Interviewer: The target is a DUF493 domain-containing protein from Ignavibacteria.

Target sequence: MILGENEKRPQIEYPCEWSYRIIGDDIKKMVEAVEDAVKDLQYDLQASNISDKGNYFSISLKVFVENEVIRDIIYEKIKSHKNVKMVF

Starting nanobody, numbered sequentially: QVQLVESGGGLVQAGGSLRLSCAASGYTSSIKIIGWFRQAPGKEREGVAAMVPSLGFMLYADSVKGRFTISRDKGKNTVYLQMDSLKPEDTATYYCAASFNYNSSEENLQWGQGTQVTVSS

Co-folded model of the target and the binder:
Amino acid sequence: MILGENEKRPQIEYPCEWSYRIIGDDIKKMVEAVEDAVKDLQYDLQASNISDKGNYFSISLKVFVENEVIRDIIYEKIKSHKNVKMVF
Amino acid sequence: QVQLVESGGGLVQAGGSLRLSCAASGYTSSIKIIGWFRQAPGKEREGVAAMVPSLGFMLYADSVKGRFTISRDKGKNTVYLQMDSLKPEDTATYYCAASFNYNSSEENLQWGQGTQVTVSS
Repeated sequence: MILGENEKRPQIEYPCEWSYRIIGDDIKKMVEAVEDAVKDLQYDLQASNISDKGNYFSISLKVFVENEVIRDIIYEKIKSHKNVKMVF
Repeated sequence: QVQLVESGGGLVQAGGSLRLSCAASGYTSSIKIIGWFRQAPGKEREGVAAMVPSLGFMLYADSVKGRFTISRDKGKNTVYLQMDSLKPEDTATYYCAASFNYNSSEENLQWGQGTQVTVSS
């Protein structure tokens, strides 16, 4: 048994504020995707960056999530939109 | 569709400031995103800052965050780029650009003629 392989991941205490960074190529549709995913929750959505080549936008989402299941549902709903290229 | 005319470029010492202006005319109500790109000799064009008026969004490249500010004159069709704490690496031709939709891959970008910014050490 290798010591590093048995280290546990940090525990996340819920409820908590969770952050996502959303990258895509259509800023209005990206905002719509986020708002659809979190519409009944308390959240903050802010502009973040443009890519160096100007071909992608980045927005930052902070949302208060009750548990890991809700956190993962939000991720999957946002990721599923065609104008969303990456979610972190 | 629209005409974009940049002004305010020039020679400035490192640490100095400049304000670029982009005057838009024509069918300006069609503009969805307006912003700034720059290109140094021998380098690829890079995005600097963008404004999405309908969303109230201002977005910046990492290289200019905290130093550059994009803004708009509500009574005029003029967009500004305030450039503070300028570095020699900011030397480039700066272009105003407008998009008529919200998609960044849009081939319909309208470009201005460019204005030169030179930052000396």

Designer: Structures and outcomes here are model predictions, so experiments might show different effects on binding.

Interviewer: The first step changes the binder's Met58 to Leu and Ser104 to Lys. Met58 grazes target Ala47, while Ser104, in CDR3, hydrogen-bonds to target Asp25 and Asn55 and rests against target Phe57. What happens?

Designer: Predicted affinity decreases. Leu58 still grazes Ala47. Lys104 keeps the backbone bond to Asp25 and shifts toward target Gly54. Its charge may suit the neighboring aromatic ring poorly, but either substitution could be responsible.

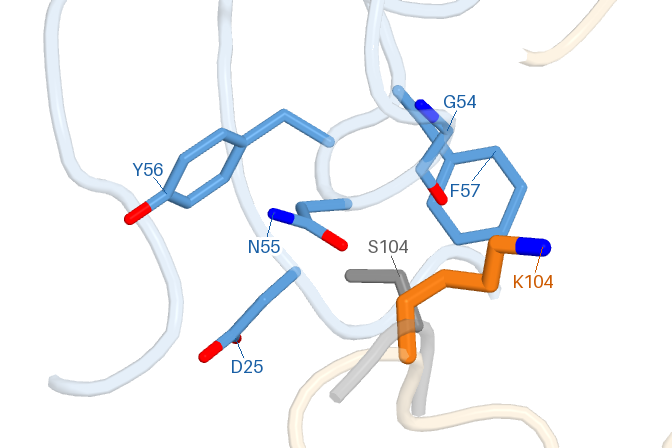
Ser104 to Lys near target Asp25, Gly54, Asn55 and Phe57, with the old side chain gray, the new orange and the target blue. The close-ups each come from a single predicted structure, whose polar contacts are dashed; the text goes by what most predictions agree on, which may be fewer bonds.

Interviewer: What about Leu59 to Met with Tyr102 to Lys? In CDR2, Leu59 contacts target Ala47, Asn49, Ile50 and Phe57. In CDR3, Tyr102 lies against target Ile27 and Lys28, with a backbone bond to Ile27.

Designer: The pair ranks far lower, with no reliable binding arrangement. Lysine could repel Lys28, and flexible methionine may fit less snugly than leucine.

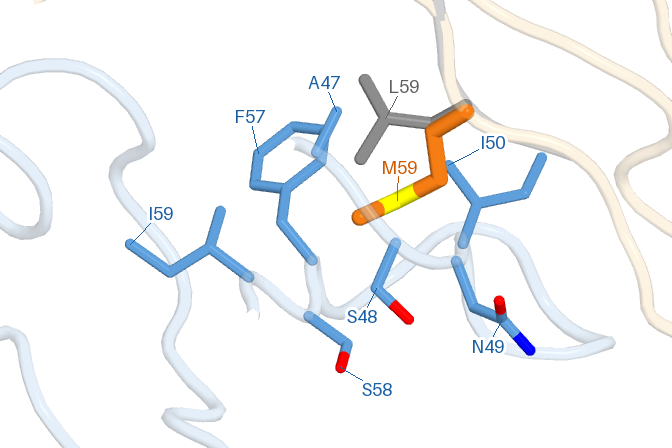
Leu59 to Met, overlaid on the baseline pose near target Ala47, Asn49, Ile50 and Phe57.

Interviewer: Next come Ile33 to Asp and Tyr102 to Thr. Ile33, in CDR1, touches target Phe57, and Tyr102 covers Ile27 and Lys28.

Designer: That is predicted to be very harmful, leaving the complex uncertain. Both substitutions remove nonpolar surface, which probably matters beside those hydrophobic target residues.

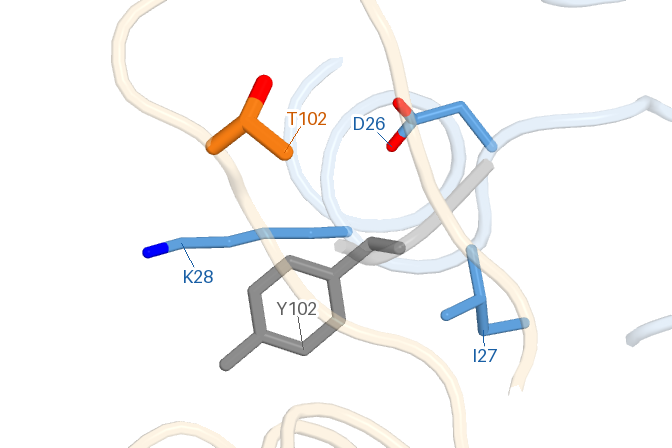
Tyr102 to Thr, overlaid on the baseline pose near target Asp26, Ile27 and Lys28.

Interviewer: And Ile33 to Thr with Asn103 to Trp? Ile33 meets target Phe57, while Asn103 only brushes target Asp25, Asp26 and Asn83.

Designer: Predicted affinity decreases sharply, and no convincing pose emerges. Threonine may cover Phe57 poorly, or tryptophan may crowd that polar edge.

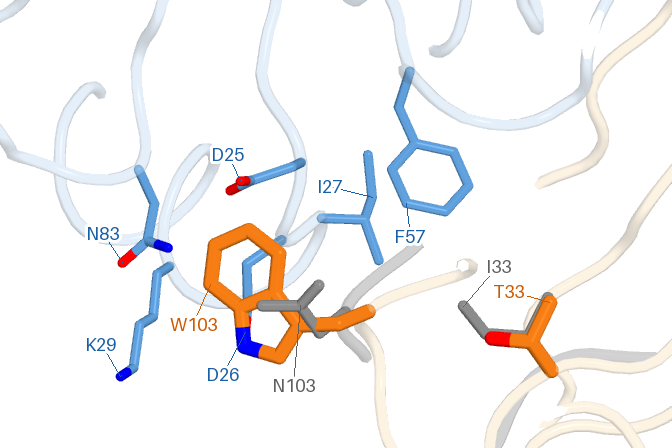
Ile33 to Thr and Asn103 to Trp, overlaid on the baseline pose near target Asp25, Asp26, Phe57 and Asn83.

Interviewer: Now the binder's own Phe57 to Met, with Met58 to Thr. That CDR2 ring sits against target Ile27, Val31 and Ala47, and Met58 skims Ala47.

Designer: This ranks lower. Both keep their partners, and binder Lys65 and Asn103 even gain hydrogen bonds, so the contacts don't explain it. Perhaps a rigid ring fills the patch better than methionine.

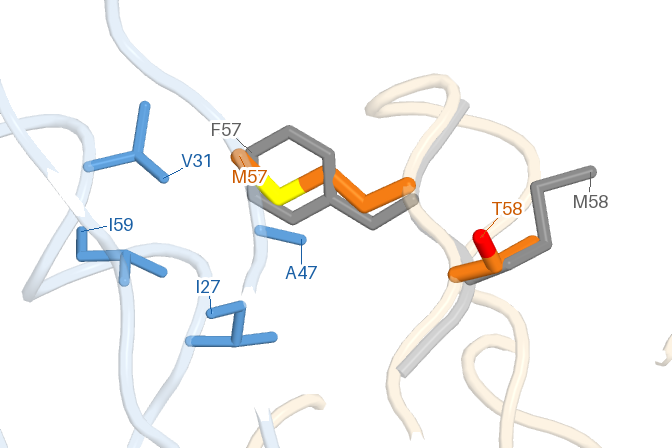
Phe57 to Met and Met58 to Thr near target Ile27, Val31 and Ala47.

Interviewer: How do Tyr102 to Asp and Ser104 to Asn fare? The tyrosine contacts target Ile27 and Lys28, the serine target Asp25, Asn55 and Phe57.

Designer: They are predicted to be very harmful, with no dependable pose. Every variant lacking the ring at 102 has fallen steeply, suggesting it matters, though each carries another substitution.

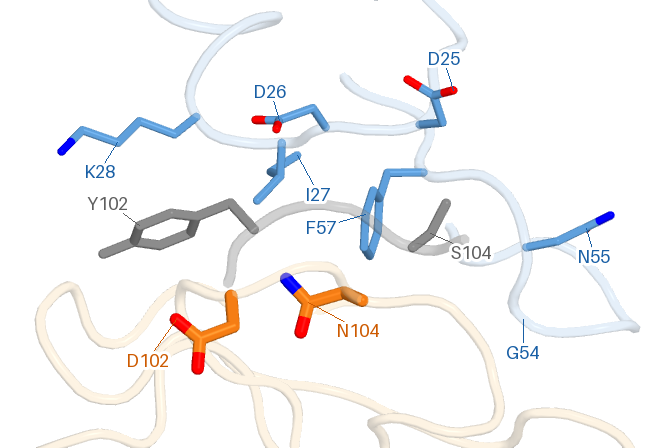
Tyr102 to Asp and Ser104 to Asn, overlaid on the baseline pose near target Asp25, Ile27, Lys28 and Asn55.

Interviewer: Take Leu59 to Arg with Asn103 to Tyr. Leu59 nestles by target Ile50 and Phe57, while Asn103 hardly reaches the target's aspartates.

Designer: The design ranks much lower, and its placement is uncertain. Burying arginine's charge among nonpolar groups is plausibly costly, although Tyr103 may contribute.

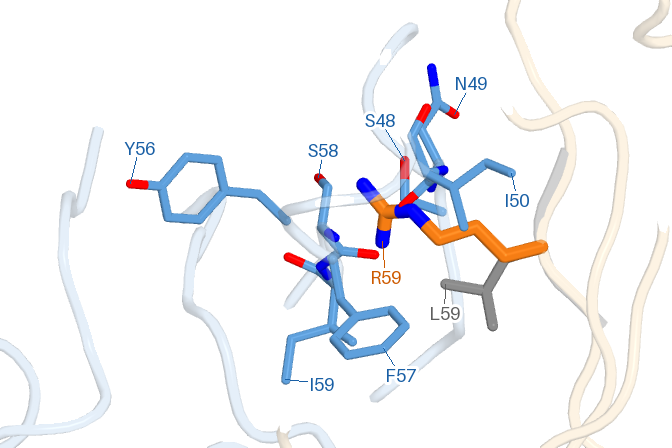
Leu59 to Arg, overlaid on the baseline pose near target Asn49, Ile50 and Phe57.

Interviewer: What does Leu55 to Tyr do alone? This CDR2 leucine touches target Ile27.

Designer: It is predicted to be harmless, without real gain. Tyr55 trades Ile27 for Lys28 and Val31 on the same target helix, apparently an even exchange. The starting design remains the baseline.

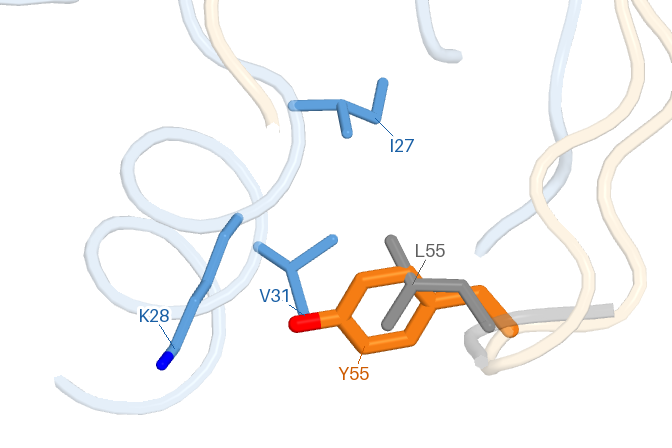
Leu55 to Tyr near target Ile27, Lys28 and Val31.

Interviewer: Then Leu59 to Phe with Asn103 to His? Leu59 contacts target Ala47, Asn49, Ile50 and Phe57, and Asn103 lies loosely by Asp25 and Asp26.

Designer: Predicted affinity increases, and both enter the baseline. Phe59 keeps leucine's partners and also reaches target Ile27 and Ile59. His103 hydrogen-bonds to Asp25, and binder Phe57 gains target Leu45. Fuller packing between the target's helix and strands is a likely reason, but the credit cannot be divided.

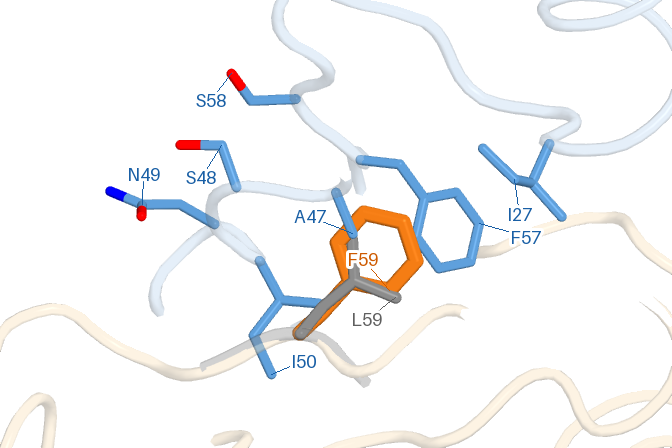
Leu59 to Phe near target Ile27, Ala47, Asn49, Ile50 and Phe57.

Interviewer: From there, Phe59 to Tyr adds a hydroxyl to the ring lying among target Ile27, Ile50, Phe57 and Ile59. The result?

Designer: It ranks far lower, with no trustworthy pose. This substitution stands alone, so the pocket seems to lack either room or a hydrogen-bond partner for the hydroxyl.

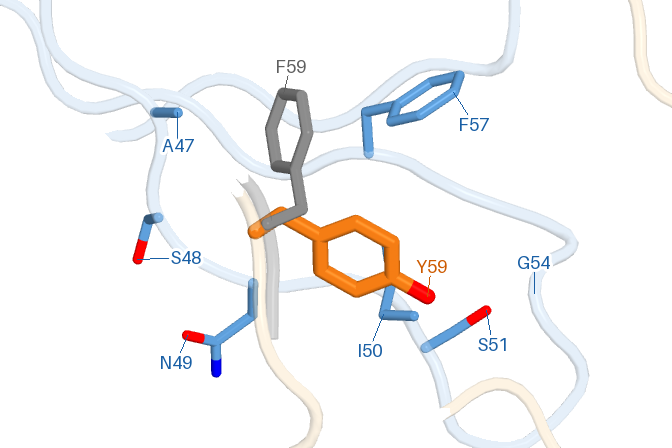
Phe59 to Tyr, overlaid on the baseline pose near target Ala47, Asn49, Ile50 and Phe57.

Interviewer: Consider Leu55 to Arg with Met58 to Ile. Leu55 leans on target Ile27, and Met58 brushes target Ala47 and Ser48.

Designer: Predicted affinity decreases greatly, and the docking becomes unclear. Arginine near target Lys28 may be repelled, or branched isoleucine may disturb the binder between Phe57 and Phe59.

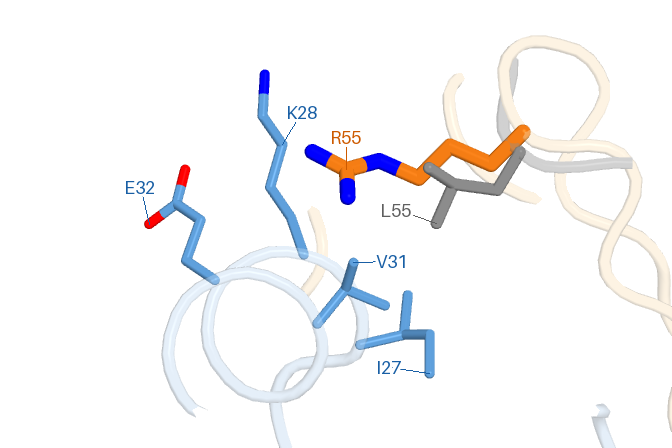
Leu55 to Arg, overlaid on the baseline pose near target Ile27, Lys28, Val31 and Glu32.

Interviewer: What about binder Phe57 to Leu? The ring now spans target Ile27, Val31, Leu45 and Ala47.

Designer: That is predicted to be very harmful. Leucine keeps Ile27 and Ala47 but loses Val31 and Leu45. Being hydrophobic seems insufficient without the ring's reach and shape.

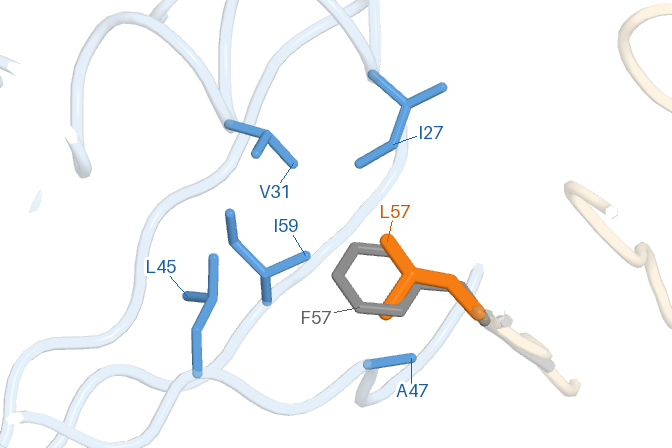
Phe57 to Leu near target Ile27, Val31, Leu45 and Ala47.

Interviewer: And Ser104 to Met? Serine hydrogen-bonds to the backbone of target Asp25 and Asn55, and touches target Phe57.

Designer: It ranks higher and becomes the baseline. Met104 rests on target Phe57, binder Phe37 meets target Gly54, and His103 adds contact with Asp26. Serine's hydrogen bonds disappear, as does that of His103, so nonpolar packing appears to be worth more here.

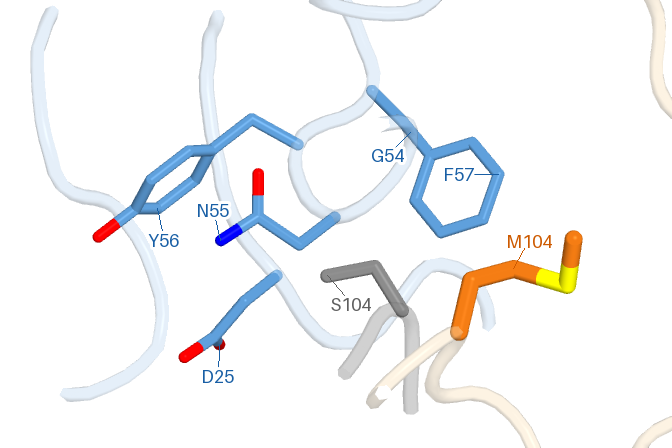
Ser104 to Met near target Asp25, Gly54, Asn55 and Phe57.

Interviewer: How about Tyr102 to Trp, where tyrosine covers target Ile27 and Lys28?

Designer: Predicted affinity is essentially unchanged, so tyrosine stays. Tryptophan preserves both contacts and the backbone bond, though binder Leu55 loses Ile27. Either ring seems to serve.

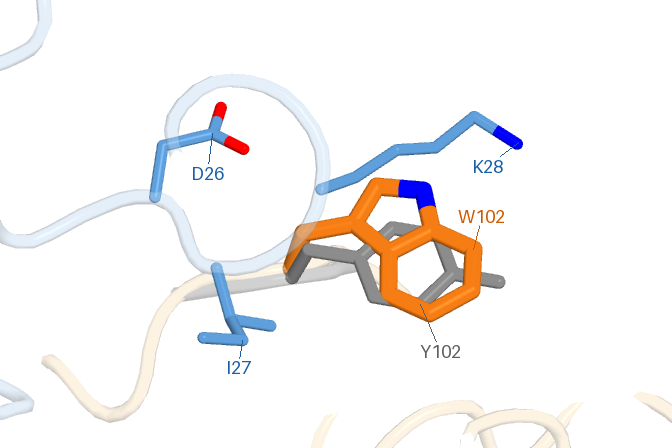
Tyr102 to Trp near target Asp26, Ile27 and Lys28.

Interviewer: And Leu55 to Phe, replacing the leucine against target Ile27?

Designer: It ranks about level, and leucine is kept. Phe55 adds target Lys28 and Val31, but binder Ile33 and Val52 lose their contacts with Phe57 and Ile27. Gains and losses may cancel.

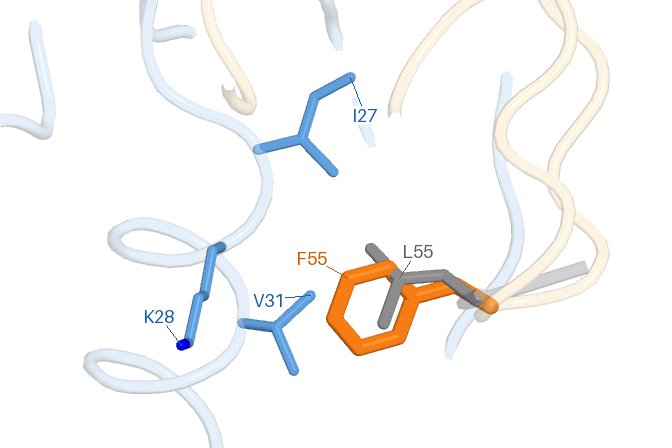
Leu55 to Phe near target Ile27, Lys28 and Val31.

Interviewer: What if Val52 to Tyr accompanies Leu55 to Phe? Both CDR2 residues touch target Ile27.

Designer: Together they rank far lower. Tyr52 still meets Ile27, but Phe55 holds only Val31. Since Phe55 alone is predicted to be harmless, Tyr52 is implicated, perhaps by crowding the neighboring ring.

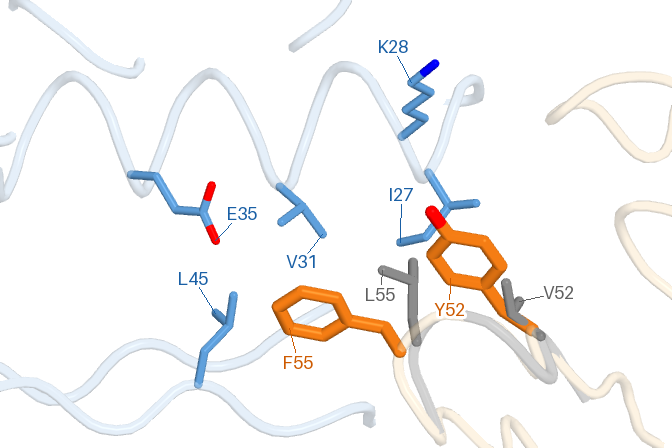
Val52 to Tyr and Leu55 to Phe near target Ile27, Lys28 and Val31.

Interviewer: Which design comes out best overall?

Designer: The one carrying Leu59 to Phe, Asn103 to His and Ser104 to Met. It ranks far higher than the start, with a confidently predicted interface.

Its sequence: QVQLVESGGGLVQAGGSLRLSCAASGYTSSIKIIGWFRQAPGKEREGVAAMVPSLGFMFYADSVKGRFTISRDKGKNTVYLQMDSLKPEDTATYYCAASFNYHMSEENLQWGQGTQVTVSS

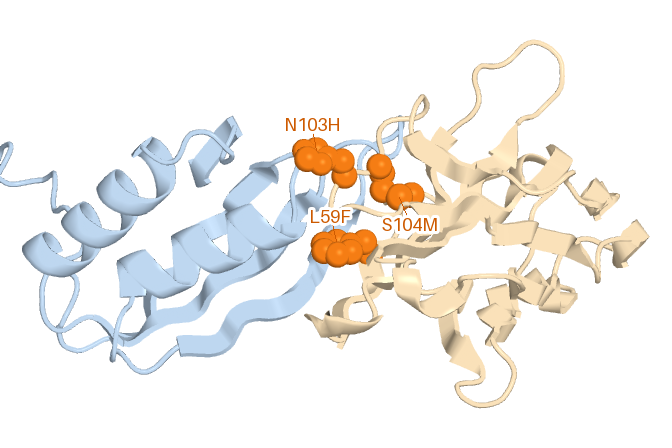
The final complex, with the target pale blue, the binder pale orange and the substituted side chains as orange spheres.

Interviewer: So what does this target want from a binder?

Designer: The predictions favor close hydrophobic packing around target Ile27, Val31, Ala47 and Phe57. On the binder, that means phenylalanine at 57 and 59, tyrosine or tryptophan at 102, and methionine at 104. Histidine at 103 suits the target's Asp25 and Asp26, though its effect is never isolated. Ile33 and Val52 look worth keeping, while 55 accepts leucine, phenylalanine or tyrosine. Framework residues Gly47 and Tyr60, never varied, make backbone bonds to target Asp52 and Ile50.

The predictions most clearly disfavor a hydroxyl on the ring at 59, leucine at 57, and tyrosine at 52 alongside Phe55. Paired substitutions also argue, less firmly, against charge at 33, 55, 59, 102 or 104, large aromatics at 103, and replacing Met58.